User: The target is a pentapeptide repeat-containing protein from Ilumatobacter, possibly just one domain of it.
Target sequence: MGTDTNVERAAGGDEQDPSTAEPDVRNLSKADLYELDLSGADLSGANLSVARLDGCDLSGALLTQADLSGAILAGANLTGADLSGANLNWADLARANLTDANLSDANMEMTITIGTRFNNTTMPDGSTR
Starting minibinder: MSRRMRRNKKKIIRFLKQILKNMDDIVVRNEGDLSDEIIDGLAAASKATVNMVKELKDQIANA

Folding the sequences together gives this model.
């Protein structure tokens, strides 16, 4: 497991691993995950709406169909991440790195992409940027 | 809220969305030529503008 504040055990990290009966790692709405190492994490279908993910390492993460609406991803490393079908409406991707990422069918209607790095990135319409 | 007030808020939203599109276009058309200070300033302005759109949409929805 690549993160010490990993999502599989609880929202928010190691000190947030409550060990109660059934932590719901798929509901991380409004979670503060600032600068965590979530590389390679399987967050597909997760509710990350309004989560604080700025500065996170999400390289290679699986975020297919995830709800990232309103999430703060400024400066996040999303290299190689699979964001196909994700909802990024209202999300902040300023200066995020989406090199090699897959955004096929993602919703980016009100997404901030100022300074976002698109390099070999599959865009929502399927084209490569 | 009155019908007139609702119409005005929708007009403001359309104007703000055009501003967002213009900022994005500036960055895309000048990729690599803008200083970090300008990029950071545009990112901050874009965030503020998005927040204004969200606030206006919430006001319309709660009317």
């Amino acid at each position: 497991m690549g993160t010490d504040t990993n999502v599989e055990r609880a929202a928010g990290g190691d000190e947030q691993d409550p060990s109660t009966a059934e932590p719901d790692v798929r509901n991380l709405s409004k979670a503060d995950l600032y600068e965590l190492d979530l590389s390679g994490a399987d967050l597909s279908g997760a509710n990350l709406s309004v989560a604080r993910l700025d500065g996170c390492d999400l390289s290679g993460a699986l975020l297919t169909q995830a709800d990232l609406s309103g999430a703060i991803l400024a400066g996040a490393n999303l290299t190689g991440a699979d964001l196909s079908g994700a909802n990024l409406n209202w999300a902040d991707l300023a200066r995020a790195n989406l090199t090699d990422a897959n955004l096929s069918d993602a919703n980016m209607e009100m997404t901030i992409t100022i300074g976002t790095r698109f390099n070999n990135t599959t865009m929502p319409d399927g084209s490569t940027r | 809220m009155s019908r007139r007030m609702r119409r005005n808020k929708k007009k403001i939203i359309r104007f703000l969305k055009q501003i967002l599109k213009n900022m994005d276009d500036i960055v895309v058309r000048n990729e690599g030529d803008l200083s970090d200070e300008i990029i950071d300033g545009l990112a901050a302005a874009s965030k503020a503008t998005v927040n204004m759109v969200k606030e206006l949409k919430d006001q319309i929805a709660n009317a």
How does the binder sit?

Advisor: All structures and outcomes here are computed, so every statement about binding is a prediction from a modelled interface. The binder has 63 residues, and any higher number belongs to the target.

Two helices lie against the target's loops. On helix 1, D24 hydrogen-bonds to T113 and V27 rests on I114. On helix 2, D36 and D40 form salt bridges with R95, which I39 also touches. A43 meets I114, K47 and V50 meet I112, and V50, V53, K54 and K57 line up against W90. This design is the baseline until a mutant improves on it.

User: What does L42→M + A43→V + S46→R do?

Advisor: A43 rests on I114, L42 grazes it, and S46 brushes I112 and I114. The result is a large predicted loss, with no reliable placement of the binder. A long, charged arginine may suit those isoleucines poorly, but the three effects cannot be separated.

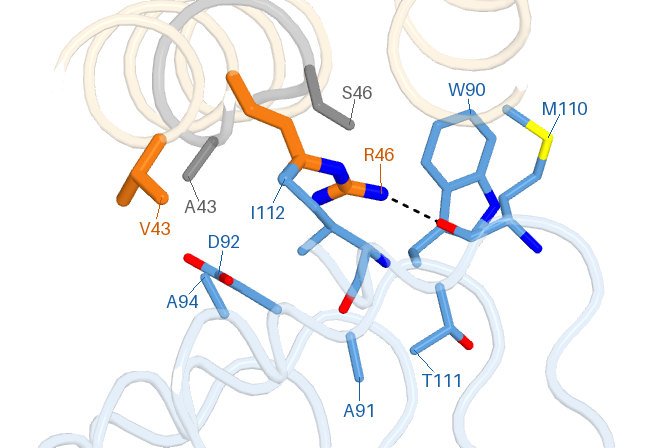
S46→R and A43→V near target W90, D92 and I112, with old side chains gray, new ones orange and target residues blue. Dashes in these pictures mark polar contacts in a single prediction; some don't hold up in repeat predictions, and the text doesn't count them.

User: What about V53→F?

Advisor: V53 sits against W90 and M110. This single replacement brings a large predicted loss and leaves the binding position uncertain. The ring probably needs more room than those two side chains allow.

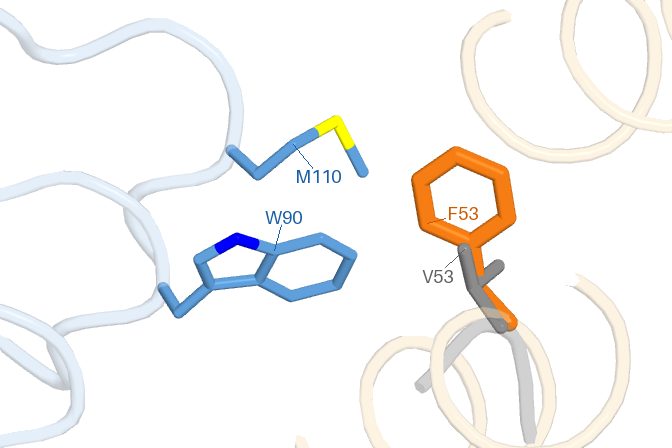
V53→F beside target W90 and M110.

User: And L42→K + A43→K?

Advisor: Both original residues touch I114, L42 only lightly. The predicted loss is again large, and no dependable complex emerges. Two positive charges next to a hydrophobic side chain, with R95 nearby, are plausibly unwelcome.

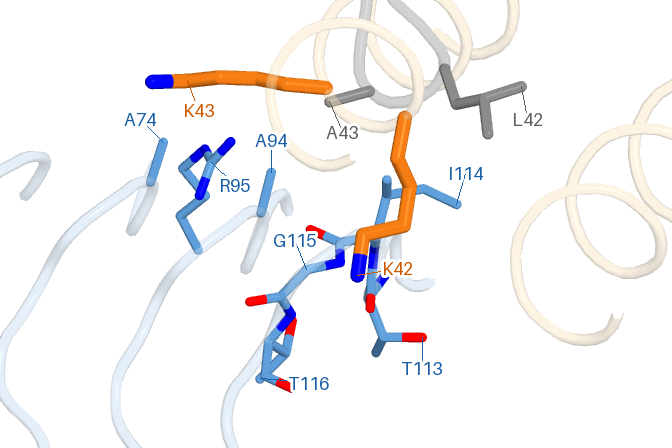
L42→K and A43→K, overlaid on the baseline's pose, near target R95 and I114.

User: How does D40→N + A43→E fare?

Advisor: D40 pairs with R95, and A43 lies on I114. This mutant shows a predicted loss, without a trustworthy pose. Asparagine lacks the charge for a salt bridge, while glutamate could bring one close to I114 and the acidic D92. Either might be responsible.

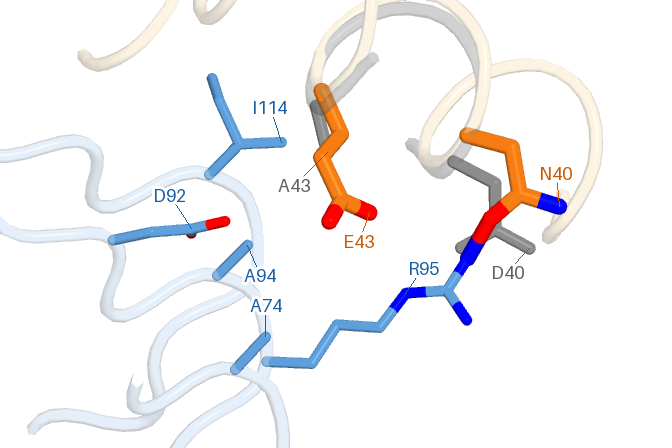
D40→N and A43→E among target D92, R95 and I114.

User: What happens with V50→I?

Advisor: V50 nestles against W90 and I112. Adding one carbon gives a predicted loss, and the binder's placement becomes unclear. The chemistry hardly changes, which suggests a closely fitted site.

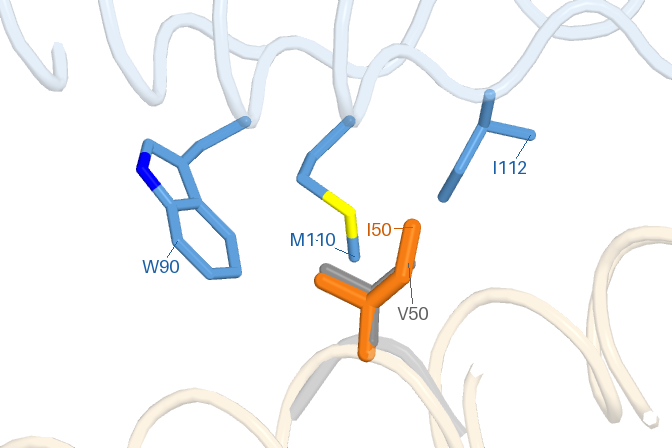
V50→I with target W90, M110 and I112.

User: And L20→I + A43→M + V50→S?

Advisor: L20 skims M110, A43 contacts I114, and V50 contacts W90 and I112. A large predicted loss follows, with no settled pose. Serine may give up useful hydrophobic contact at position 50, though the other replacements could contribute.

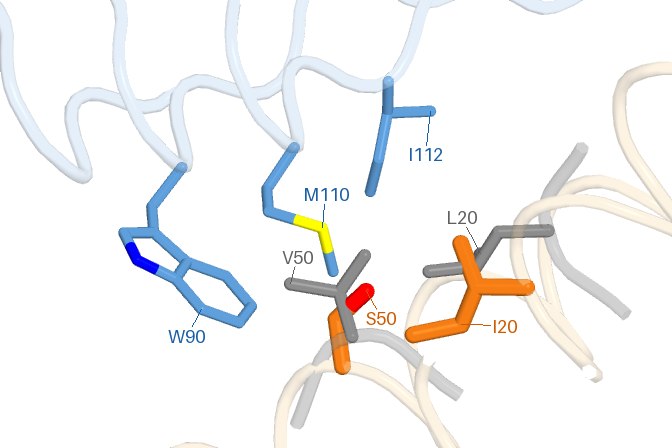
V50→S and L20→I near target W90, M110 and I112.

User: What comes of K10→E + A43→Y?

Advisor: K10 has no lasting target contact, and A43 touches only I114. The pair yields a predicted gain and becomes the baseline. Y43 hydrogen-bonds to D92 and lies against D92, A94, I112 and I114. L42 settles onto I114, while D36 loses a backbone hydrogen bond with R95.

E10 makes no steady contact either, so tyrosine is the likelier cause, although it is not tested alone. Its ring can cover a hydrophobic patch while its hydroxyl reaches the acid at the edge, a combination that valine, lysine, glutamate and methionine lack.

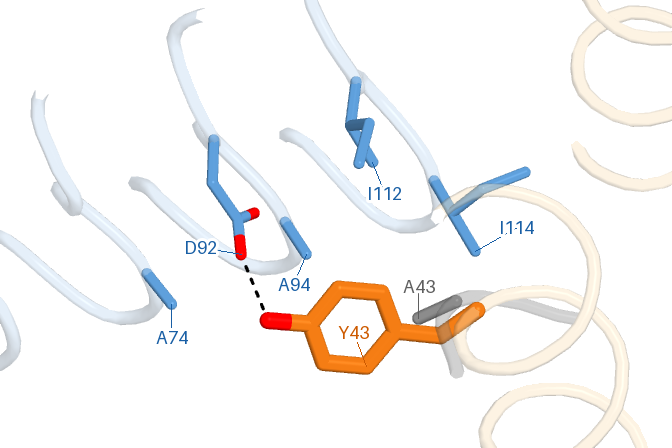
A43→Y among target D92, A94, I112 and I114.

User: What about D36→E + L42→M + V53→A?

Advisor: D36 pairs with R95, L42 lies on I114, and V53 meets W90 and M110. Predicted binding is about unchanged, so the baseline stays. E36 keeps the salt bridge, M42 only grazes I114, A53 retains just W90, and I39 leaves R95. Position 53 seems to tolerate shrinking better than enlarging.

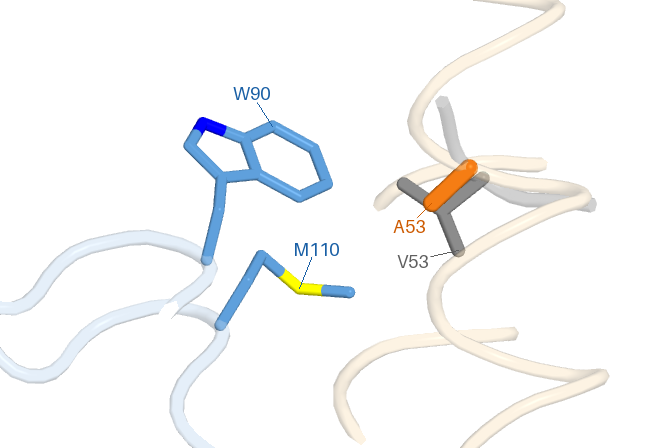
V53→A beside target W90 and M110.

User: How does L20→F + D24→N + V27→A turn out?

Advisor: In the baseline, L20 rests on M110, D24 hydrogen-bonds to T113, and V27 touches I114. Together the replacements give a large predicted gain, and all three carry forward. F20 spans M110, T111 and I112. N24 hydrogen-bonds to both the side chain and backbone of T113 and touches I114, as A27 does. Further along, V28 reaches F118 and R129, and E31 reaches R117.

Helix 1 appears to seat more fully. Asparagine can donate hydrogen bonds as well as accept them, which may help, but the credit belongs to the set.

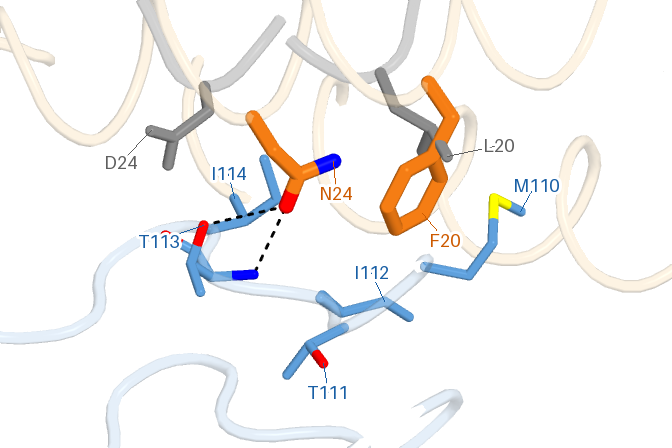
L20→F and D24→N along target M110 through I114.

User: What does D40→M do?

Advisor: D40 forms a salt bridge with R95. Replacing it produces a predicted loss. M40 finds no steady partner, N24 leaves I114, and V28 slips off F118 and R129. As with the earlier asparagine mutant, the missing negative charge is a likely explanation.

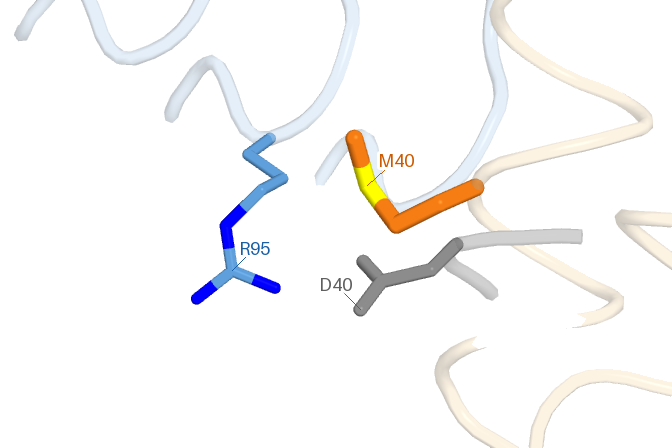
D40→M near target R95.

User: And I39→Y + K54→N?

Advisor: I39 now touches R95, I114 and G115, and K54 lies on W90. The outcome is a large predicted loss. Y39 keeps I114 and G115 but not R95, and the salt bridge between D36 and R95 disappears. N54 still touches W90. Disruption around R95 is the visible suspect, though neither replacement is isolated.

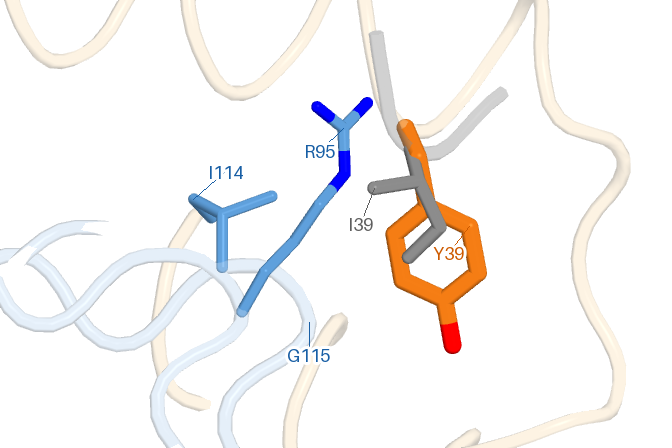
I39→Y with target R95, I114 and G115.

User: What about N24→K + D36→I + K54→P?

Advisor: N24 bonds to T113 and touches I114, D36 pairs with R95, and K54 rests on W90. This mutant suffers a large predicted loss and has no credible pose. Each replacement could hurt: lysine cannot mimic the amide, isoleucine cannot form a salt bridge, and proline tends to break helices.

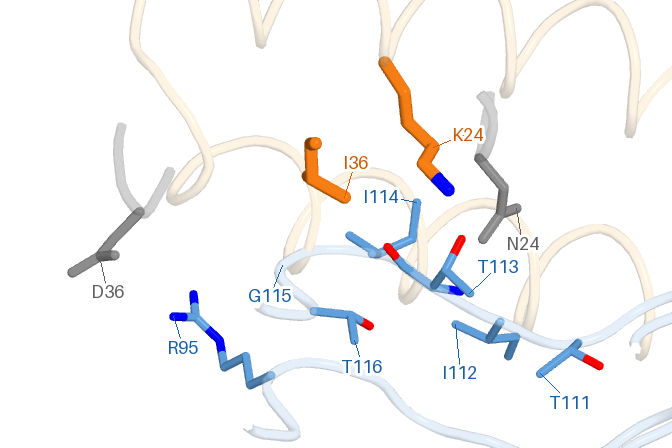
N24→K and D36→I, overlaid on the baseline's pose, near target R95 and T113.

User: What happens with K17→R?

Advisor: In this baseline, K17 on helix 1 forms a salt bridge with E109 and touches M110. The swap gives a predicted loss. R17 keeps both interactions, and only the distant contact between I39 and R95 goes, so the contacts offer no clear explanation.

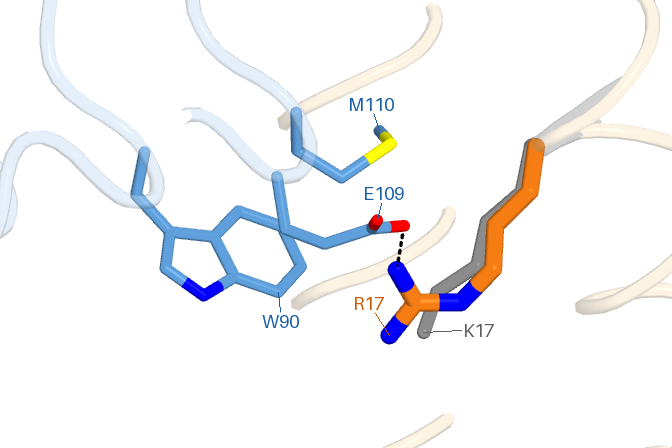
K17→R with target W90, E109 and M110.

User: And F20→L + Y43→A + K54→R?

Advisor: F20 covers M110 through I112, Y43 spans D92, A94, I112 and I114, and K54 meets W90. A predicted loss results. L20 reaches only M110 and A43 only I114, while R54 stays on W90. Elsewhere, N24 and D36 pick up backbone hydrogen bonds, E31 loses one, and N24 and I39 leave I114. The reduced coverage suggests that the aromatic rings matter, without showing how much each contributes.

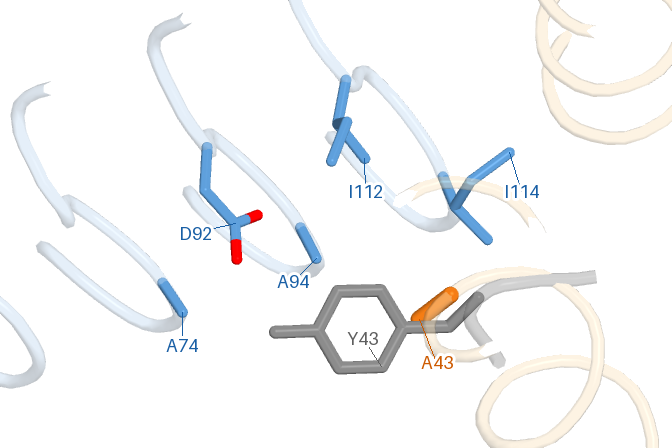
Y43→A among target D92, A94, I112 and I114.

User: How does V28→Y fare?

Advisor: V28 on helix 1 touches F118 and R129, with a backbone hydrogen bond to the latter. Tyrosine earns a predicted gain, making this the new baseline. Y28 lies on the same two residues, though without that bond. N24 trades its I114 contact for a closer fit on T113 and a hydrogen bond to the T111 backbone, while E31 loses its packing on R117 and its bond to the F118 backbone. A broad ring probably suits the flat phenyl and guanidinium groups better than valine does.

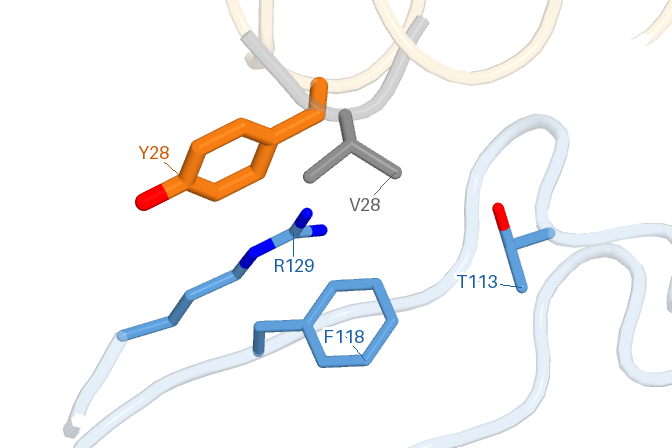
V28→Y near target T113, F118 and R129.

User: What does K57→R do?

Advisor: K57 lies against W90 near the end of helix 2. There is essentially no predicted change, and the baseline is kept. R57 makes the same contact, so either long side chain seems adequate.

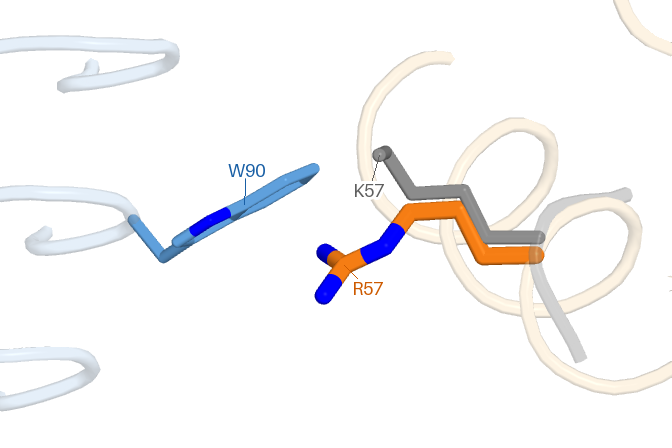
K57→R beside target W90.

User: What about N24→D + K47→Y?

Advisor: N24 hydrogen-bonds to T113 and to the backbones of T111 and T113, while K47 now only brushes I112. The predicted loss is large. Y47 sits on I112, but D24 keeps only the hydrogen bond to the T113 side chain. Aspartate's side chain cannot donate to backbone carbonyls, which may explain the drop, although Y47 could share the blame.

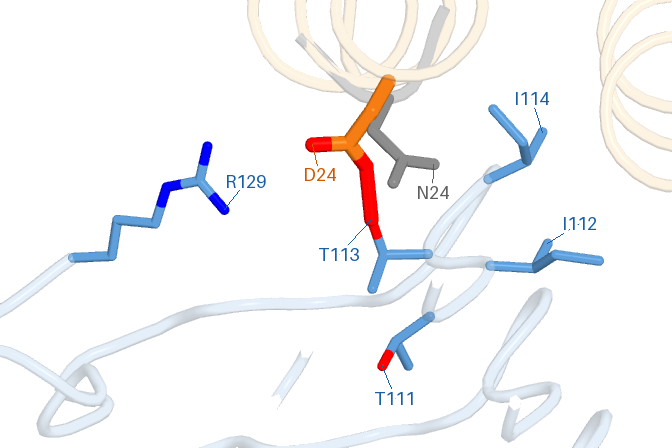
N24→D near target T111, T113 and I114.

User: And K57→E?

Advisor: The lysine's partner is again W90. Reversing the charge leaves predicted binding about level, and the baseline stands. E57 still touches the ring, so charge appears to matter little here.

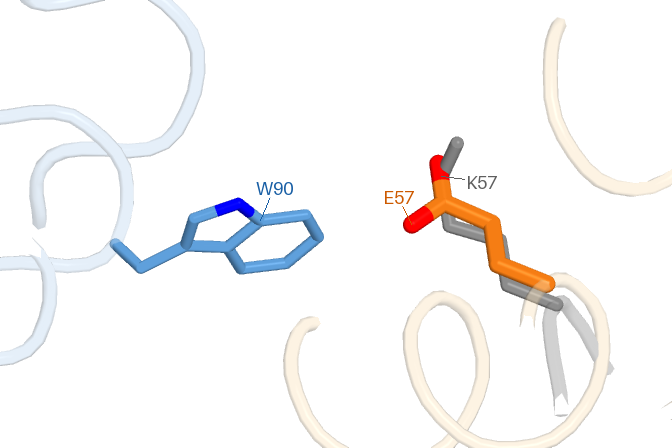
K57→E beside target W90.

User: Which design comes out best overall?

Advisor: The one carrying K10→E + L20→F + D24→N + V27→A + V28→Y + A43→Y. It shows a large predicted gain over the start, and its interface is modelled with confidence.
Final sequence: MSRRMRRNKEKIIRFLKQIFKNMNDIAYRNEGDLSDEIIDGLYAASKATVNMVKELKDQIANA

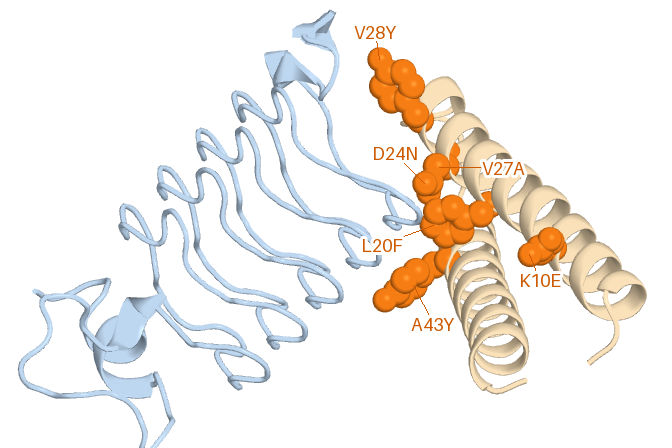
The whole final complex, with the target pale blue, the binder pale orange and side chains that differ from the start as orange spheres.

User: What does this target want from a binder?

Advisor: The predictions favor broad coverage of the loop from M110 to I114, with polar anchors around it. Aromatics fit at three binder positions: F20 over M110 through I112, Y28 against F118 and R129, and Y43 across I112 and I114 with a hydrogen bond to D92. Of these, only Y28 is tested alone. Position 24 appears to want an amide that bonds to the T111 and T113 backbones, with a small A27 nearby.

Among the charges, the predictions favor acids at 36 and 40 facing R95, and lysine over arginine at 17 facing E109. E31 also pairs with R117 in the final model. Near W90, valine is preferred at 50 and a small side chain at 53, while 57 accepts either charge.

The changes to avoid are extra bulk at 50 or 53 and removal of the acid at 40. Charged residues at 42, 43 or 46, tyrosine at 39 and proline in helix 2 also look unfavorable, though that evidence comes only from combined replacements.